The target is an Xcc1710-like domain-containing protein from Thiotrichaceae: MKFSEDMGGATYRITGYGEAWVAVNYERLTDSFLIGSQTLISDWKPQTLAELRPEHLDALFAIGAEVILIGTGKNQQFPPADVWRALVQHGVGFEVMTTAAACRTYNVLLSEARRVAAAFFVD

The starting design is a 69-residue minibinder: NEVVSPEAEAQLAIFMIRGFEGAKAGRYDEVRAEMLGTMRDKFGLEADSPAVQAVLSKVARNVRVYRAQ

A model of the two together, with the target as the first chain:
Amino acid sequence: MKFSEDMGGATYRITGYGEAWVAVNYERLTDSFLIGSQTLISDWKPQTLAELRPEHLDALFAIGAEVILIGTGKNQQFPPADVWRALVQHGVGFEVMTTAAACRTYNVLLSEARRVAAAFFVD
Amino acid sequence: NEVVSPEAEAQLAIFMIRGFEGAKAGRYDEVRAEMLGTMRDKFGLEADSPAVQAVLSKVARNVRVYRAQ
Repeated sequence: MKFSEDMGGATYRITGYGEAWVAVNYERLTDSFLIGSQTLISDWKPQTLAELRPEHLDALFAIGAEVILIGTGKNQQFPPADVWRALVQHGVGFEVMTTAAACRTYNVLLSEARRVAAAFFVD
Repeated sequence: NEVVSPEAEAQLAIFMIRGFEGAKAGRYDEVRAEMLGTMRDKFGLEADSPAVQAVLSKVARNVRVYRAQ
């Protein structure tokens, strides 16, 4: 699926997604990454949700968004309990969903001028 | 069972987020009523639908954990 360039003034935009890839600024990423409107971290360590630990969330939290999305890859997955607790304790609204759904939700939130950050697993 | 469009799926995620925010601010009943109206009116998803109930349950669970800390 491709998205329009009319997603506001964000420096980094999700411009498409497909099997085993997410496009940021029209460049396909195949590994996990963190994104906010002014931030792209393409060398994020955990590559699968099973590898995700609470300390990995520090970089996501540092983006400073008011809303957090976690894209779990092709299939819906629940994060490890300690990761889920860390997300709740951080205190901003968040949702965990498939990567495809998170891409669509990210773009909706940007179109509503919400400060959103996301962690995407790509598989 | 029920089919949830991609647009409804995104709106349910937004409801999870706004529901948690509203509960923290003491405004959950107001946010819940707005969200239920939107899901019904725009997407034909009534409050007792599995997708809507899943969001309501998720908000309640996360609020419970947040307040216990």

The site spans helices, strands and a loop of the target. Binder helix 1 runs from target Ala101 and Arg104, across a largely nonpolar surface that includes Val67, Phe94, Met97, Val108 and Leu109, to Arg114 and the loop around Gly91. Binder helix 3 covers target Trp84, Val88 and Gln89, and both helices reach target Glu95.

All structures here are computed, so every effect on binding is a prediction rather than a measurement. Each step makes one replacement in the working design, meaning the best binder so far.

## Step 1: Tyr66

What does leucine in place of Tyr66, in binder helix 3, do to the starting design?

It makes a poorer predicted binder and is dropped. Tyrosine rests against target Val88 and Gly91, whereas leucine reaches only Val88, and binder Phe20 also loses touch with Gly91. Leucine is nonpolar but probably too short to cover this edge of the site.

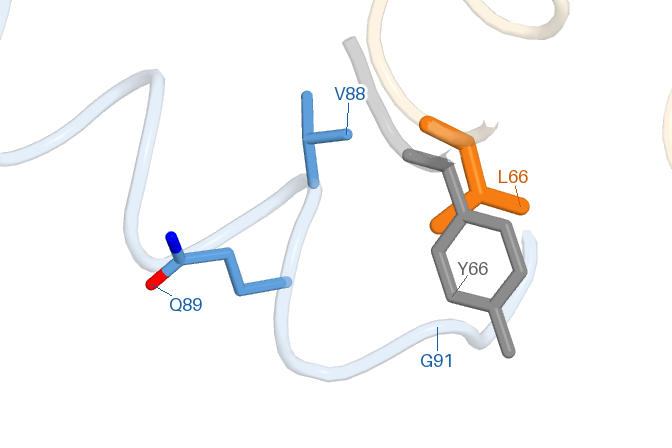
Leucine (new side chain, orange) in place of binder Tyr66 (old side chain, gray), with target Val88, Gln89 and Gly91 (blue). In every panel, a dashed line is a polar contact in that particular model; the text goes by what most predictions agree on, which may be fewer bonds.

## Step 2: Ala10

How does aspartate fare in place of Ala10, in binder helix 1?

The result is a poorer predicted binder, so alanine stays. Aspartate forms a salt bridge with target Arg104 but gives up alanine's fit against Thr105. Binder Pro6 loses target Arg104, and binder Ala13 loses target Glu95. Binder Arg18 pairs with target Glu112, yet also nears the like charge of target Arg114. The new ion pairs apparently fail to repay the disturbed packing.

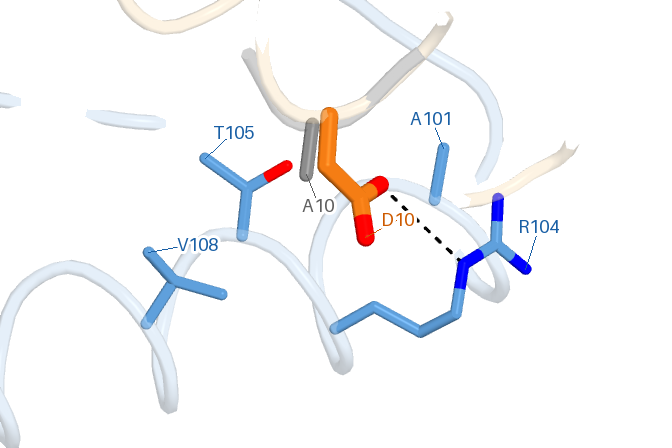
Aspartate in place of binder Ala10, with target Ala101, Arg104, Thr105 and Val108.

## Step 3: Tyr66

What follows from glutamine in place of Tyr66, in binder helix 3?

This is a far poorer predicted binder, and it is set aside. Tyrosine lies on target Val88 and Gly91, but the variant cannot be placed reliably enough to compare contacts. A flexible polar amide is plausibly a poor substitute for a broad ring beside valine.

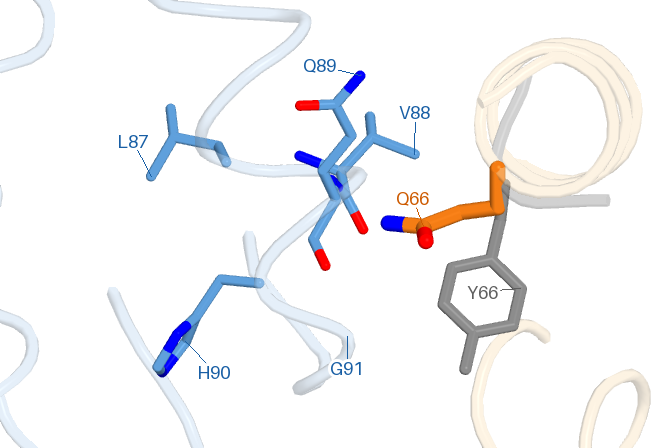
Glutamine in place of binder Tyr66, laid onto the earlier pose, with target Val88, Gln89 and Gly91.

## Step 4: Val65

Does asparagine in place of Val65, in binder helix 3, change the prediction?

Yes, the variant is a poorer predicted binder and is not kept. Valine nestles against target Trp84 and Val88, while asparagine finds no lasting partner, which suggests that this patch prefers a nonpolar neighbour. The whole binder also shifts. Its Pro6 moves from target Arg104 to Ala100, its Glu7 takes over the Arg104 salt bridge from its Glu9, and its Ala13 leaves target Glu95.

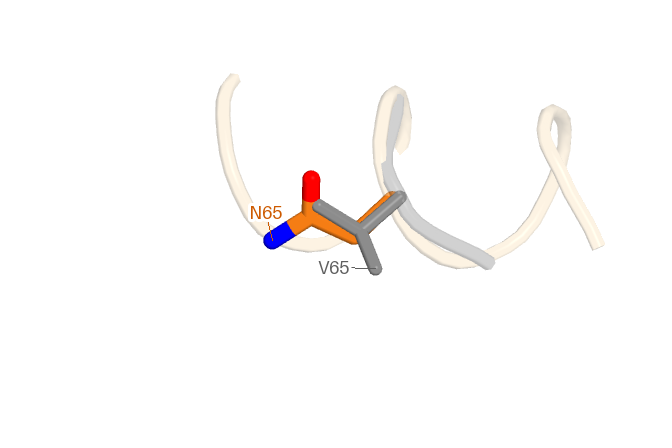
Asparagine in place of binder Val65, with the old binder laid onto the new pose and no target residue near enough to draw.

## Step 5: Ile17

What happens with tryptophan in place of Ile17, in binder helix 1?

A far poorer predicted binder results, and isoleucine remains. Isoleucine fits against target Val67, Gly93 and Phe94 in the middle of the interface, whereas the variant has no dependable docked arrangement. Both side chains are hydrophobic, so the likely problem is the bulk of the rigid indole ring.

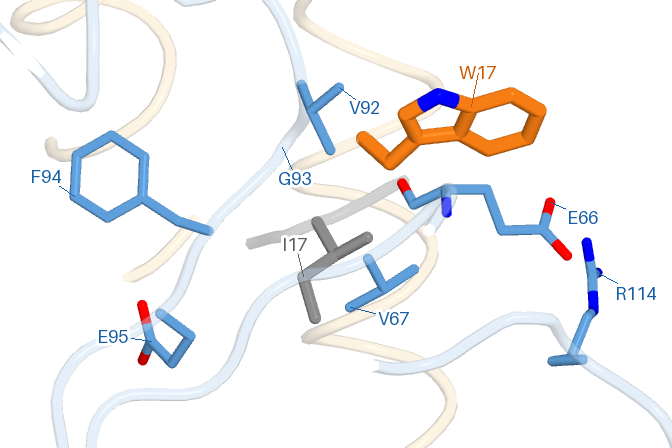
Tryptophan in place of binder Ile17, with target Val67, Gly93, Phe94 and their neighbours.

## Step 6: Met16

How does phenylalanine in place of Met16, in binder helix 1, compare?

It is about as good a predicted binder, and the working design keeps methionine. The ring preserves the contact with target Glu95 and adds Phe94. However, binder Phe20 loses target Gly91, binder Arg61 loses target Phe78, and binder Asn62 no longer hydrogen-bonds to target Trp84. The gain and the losses may simply cancel.

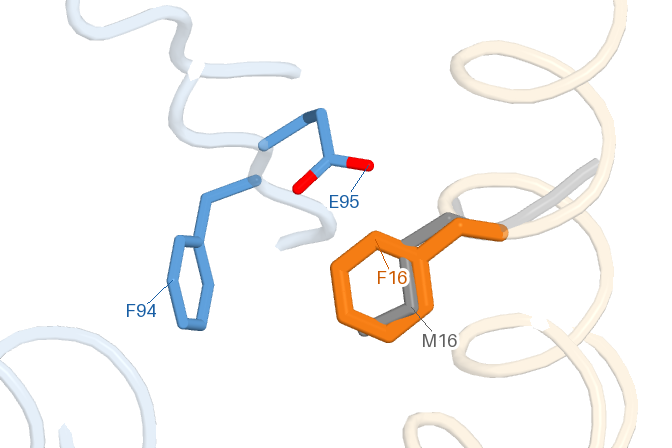
Phenylalanine in place of binder Met16, with target Phe94 and Glu95.

## Step 7: Gln11

What is the effect of arginine in place of Gln11, in binder helix 1?

The variant is a far better predicted binder and becomes the working design. Glutamine has no consistent partner, but the longer, positively charged arginine forms a salt bridge with target Glu112. Binder Arg61 slips off target Phe78, while the central packing holds. The benefit probably comes from giving an idle position a complementary charge to pair with.

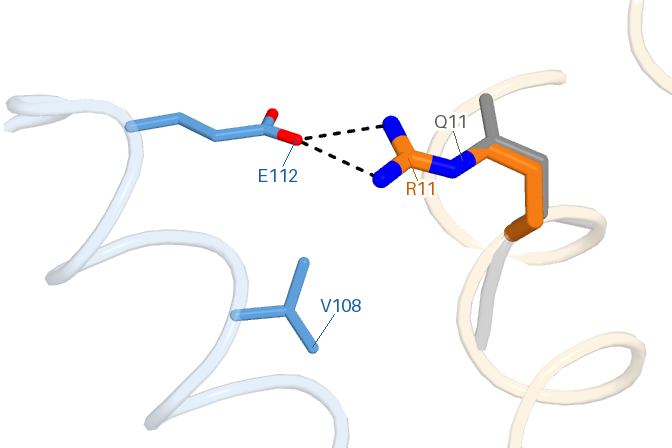
Arginine in place of binder Gln11, with target Val108 and Glu112.

## Step 8: Tyr66

With Arg11 now in the binder, how does leucine in place of Tyr66 perform?

Once more it gives a poorer predicted binder, and tyrosine is retained. Where the ring packs against target Val88 and Gly91, leucine only grazes Val88 and Gln89. Binder Lys24 settles against target Gly91, but binder Phe20 loses target Gly93. The distant salt bridge seems not to alter what this position needs.

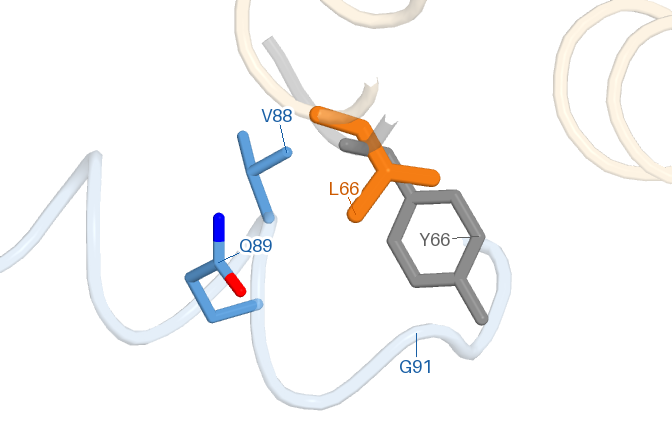
Leucine in place of binder Tyr66, with target Val88, Gln89 and Gly91.

## Step 9: Ala13

Where does histidine in place of Ala13, in binder helix 1, lead?

It leads to a poorer predicted binder, which is discarded. Histidine keeps alanine's contacts with target Glu95 and Met97 and adds a hydrogen bond to Glu95. Nearby, binder Glu9 loses target Ala101, and target Thr105 now meets binder Ile14 instead of Ala10. The larger side chain may disturb the seating of the helix, outweighing the new bond.

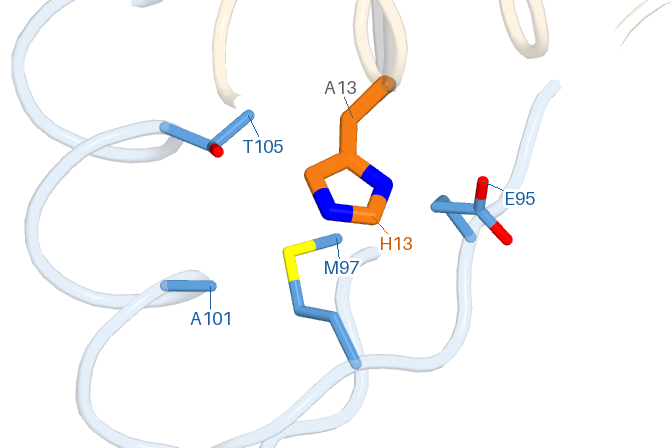
Histidine in place of binder Ala13, with target Glu95, Met97, Ala101 and Thr105.

## Step 10: Glu9

What comes of isoleucine in place of Glu9, in binder helix 1?

The design becomes a far poorer predicted binder, so glutamate stays. Glutamate touches target Ala101 and forms a salt bridge with Arg104, which an uncharged side chain cannot do. Losing that pairing is a plausible cause, though the variant's position on the target is too uncertain to show it.

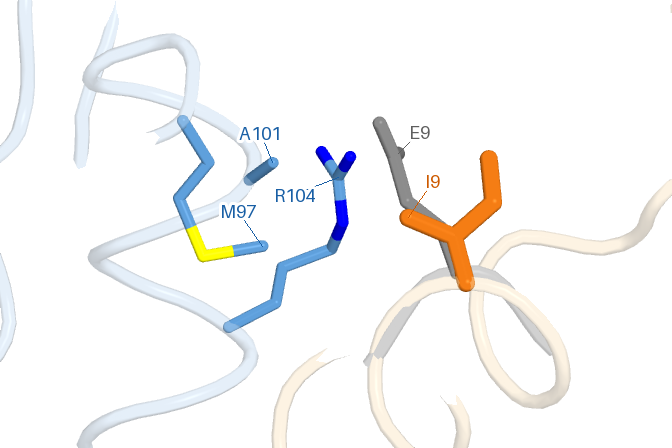
Isoleucine in place of binder Glu9, laid onto the earlier pose, with target Met97, Ala101 and Arg104.

## Step 11: Ile17

How does tryptophan in place of Ile17 fare in the binder that carries Arg11?

It is again a far poorer predicted binder and is dropped. Isoleucine here contacts target Val67, Gly93, Phe94 and Glu95, while tryptophan yields no trustworthy complex. An added salt bridge elsewhere apparently cannot offset crowding at the centre.

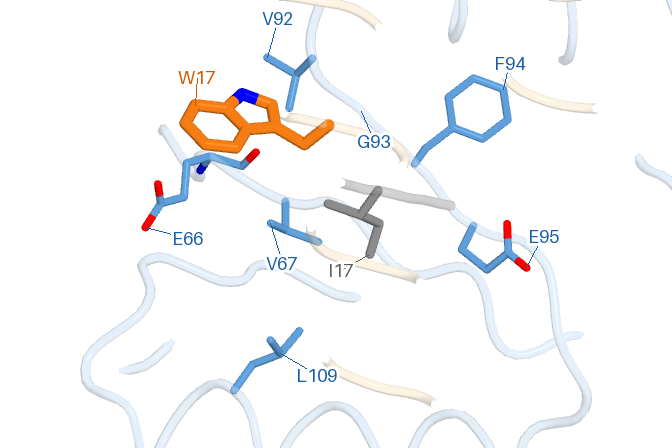
Tryptophan in place of binder Ile17, with target Val67, Gly93, Phe94, Glu95 and Leu109.

## Step 12: Tyr66

What does phenylalanine in place of Tyr66, in binder helix 3, produce?

It produces a poorer predicted binder, leaving the working design unchanged. Phenylalanine lacks only tyrosine's hydroxyl and lies against the same target residues, Val88 and Gly91. The hydroxyl therefore seems to matter, but the contacts do not explain why.

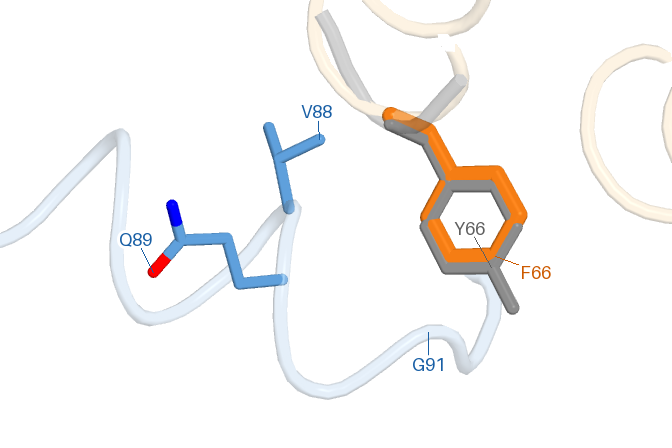
Phenylalanine in place of binder Tyr66, with target Val88, Gln89 and Gly91.

## Step 13: Ile14

How does the design respond to lysine in place of Ile14, in binder helix 1?

The replacement makes a far poorer predicted binder and is rejected. Isoleucine sits on target Val108 and Leu109, and with lysine no credible binding arrangement emerges. Burying a charge against these hydrocarbon side chains would strip it of water, a likely source of the penalty.

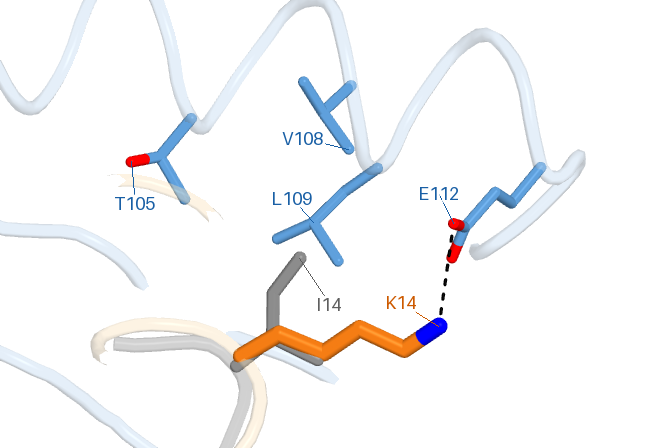
Lysine in place of binder Ile14, with target Thr105, Val108, Leu109 and Glu112.

## Step 14: Glu21

What is the outcome of tryptophan in place of Glu21, in binder helix 1?

The outcome is a far poorer predicted binder, and glutamate is kept. Glutamate pairs with target Arg114, whereas tryptophan removes the negative charge and adds considerable bulk. Either could be responsible, and the modelled complex is too doubtful to separate them.

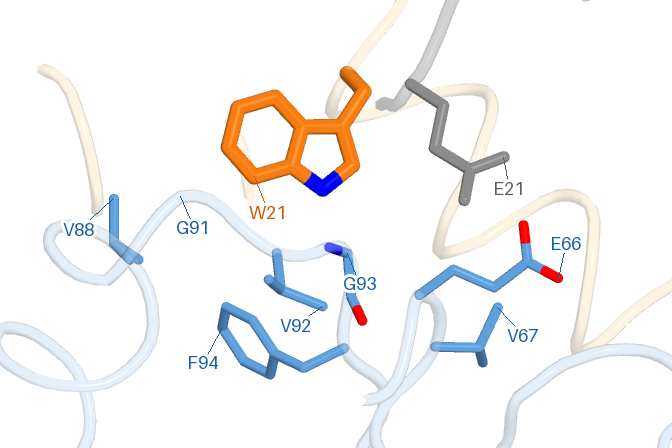
Tryptophan in place of binder Glu21, with target Glu66, Val67, Val88 and Gly91 through Phe94.

## Step 15: Pro6

What happens with glutamate in place of Pro6, at the start of binder helix 1?

This gives a better predicted binder, which is carried forward as the working design. Proline only leans on target Arg104, while glutamate keeps that contact and adds a salt bridge. Aspartate at binder position 10 also pairs with this arginine, but at the expense of packing. Position 6 seems able to supply the charge without that cost.

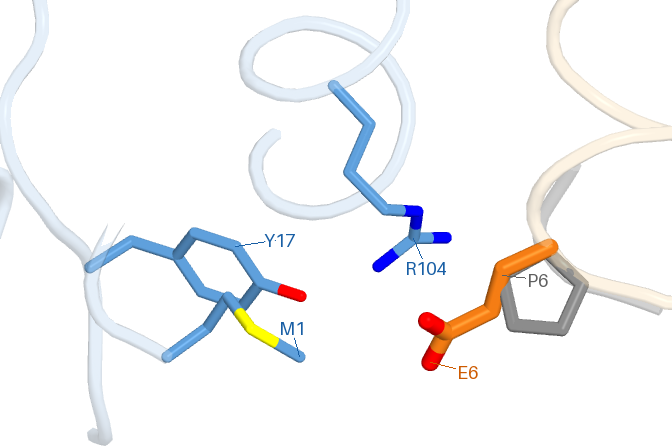
Glutamate in place of binder Pro6, with target Met1, Tyr17 and Arg104.

## Step 16: Met16

How does lysine in place of Met16, in binder helix 1, turn out?

It turns out a far poorer predicted binder, so methionine remains. Methionine lies against target Glu95, and although lysine could in principle pair with that acid, the variant has no reliable placement. Since phenylalanine is tolerated here, the position probably needs nonpolar packing more than an opposite charge.

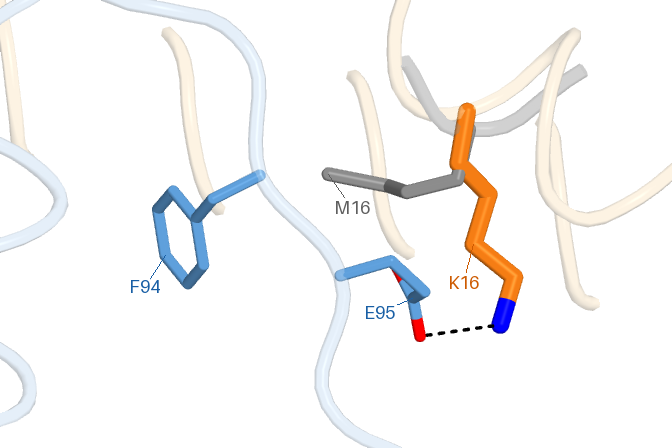
Lysine in place of binder Met16, with target Phe94 and Glu95.

## Step 17: Arg64

What does lysine in place of Arg64, in binder helix 3, do?

It leaves a comparable predicted binder and is not adopted. Neither side chain engages the target steadily, and both are positive, which likely explains the lack of change.

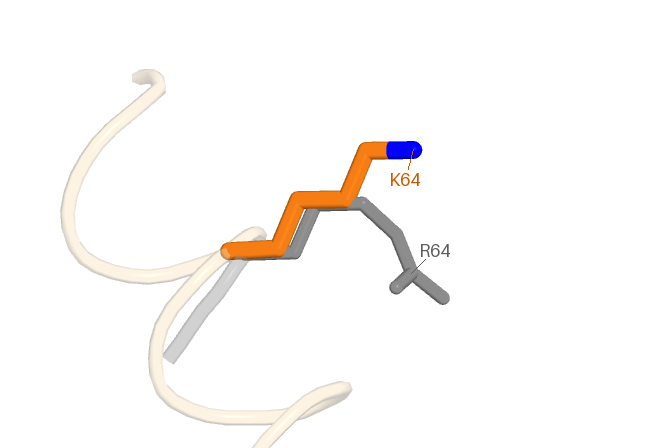
Lysine in place of binder Arg64, with no target residue near enough to draw.

## Step 18: Ser5

How does threonine fare in place of Ser5, in the loop before binder helix 1?

The variant is much the same as a predicted binder, and serine stays. Neither residue makes a lasting target contact, so exchanging one small hydroxyl-bearing side chain for another presumably leaves the interface alone.

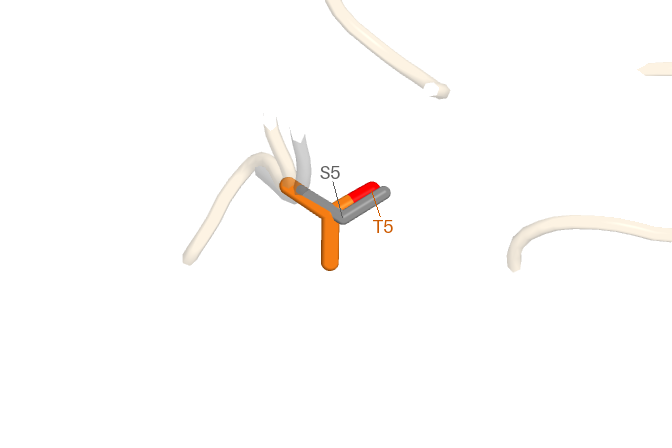
Threonine in place of binder Ser5, with no target residue near enough to draw.

## Step 19: Val65

What follows from leucine in place of Val65, in binder helix 3?

A roughly equal predicted binder follows, and valine is retained. Valine touches target Trp84 and Val88. Leucine keeps only Val88, but binder Lys58 now meets Trp84. Together with the asparagine result, this suggests that nonpolar character matters more here than exact shape.

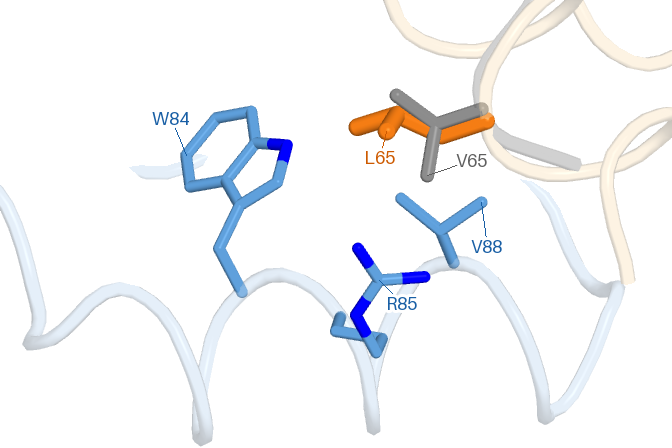
Leucine in place of binder Val65, with target Trp84, Arg85 and Val88.

## The final design and the target's preferences

The best design overall has arginine in place of Gln11 and glutamate in place of Pro6. It is a far better predicted binder than the start, and its interface is modelled with confidence.

Its sequence is: NEVVSEEAEARLAIFMIRGFEGAKAGRYDEVRAEMLGTMRDKFGLEADSPAVQAVLSKVARNVRVYRAQ

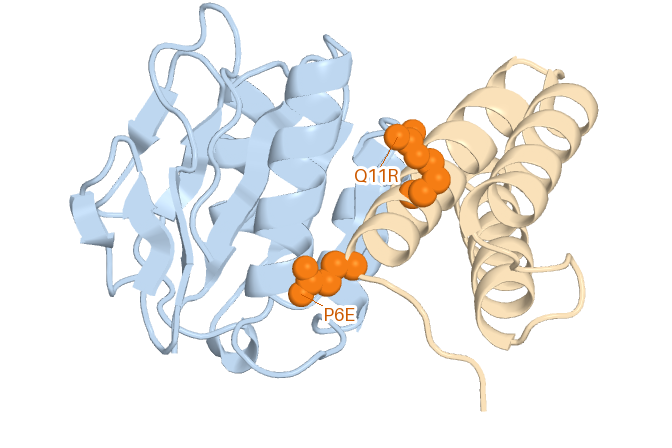
The final complex, with the target pale blue, the binder pale orange and the side chains that differ from the start as orange spheres.

The predictions favor a closely fitted nonpolar face on binder helix 1. Ile14 covers target Val108 and Leu109, and Ile17 meets target Val67, Gly93 and Phe94. Alanine suits binder positions 10 and 13, and either methionine or phenylalanine suits position 16.

Around that face they favor complementary charges: binder Glu6 and Glu9 for target Arg104, binder Arg11 for target Glu112, and binder Glu21 for target Arg114. On binder helix 3 they favor valine or leucine at position 65 and tyrosine at 66, both against target Val88. Conservative replacements at binder positions 5 and 64 make little difference.

The predictions argue against bulky rings at binder positions 13 and 17, lysine at 14 or 16, aspartate at 10, a polar amide at 65, and giving up Glu9, Glu21 or Tyr66. They favor a new polar contact where it leaves the central packing intact.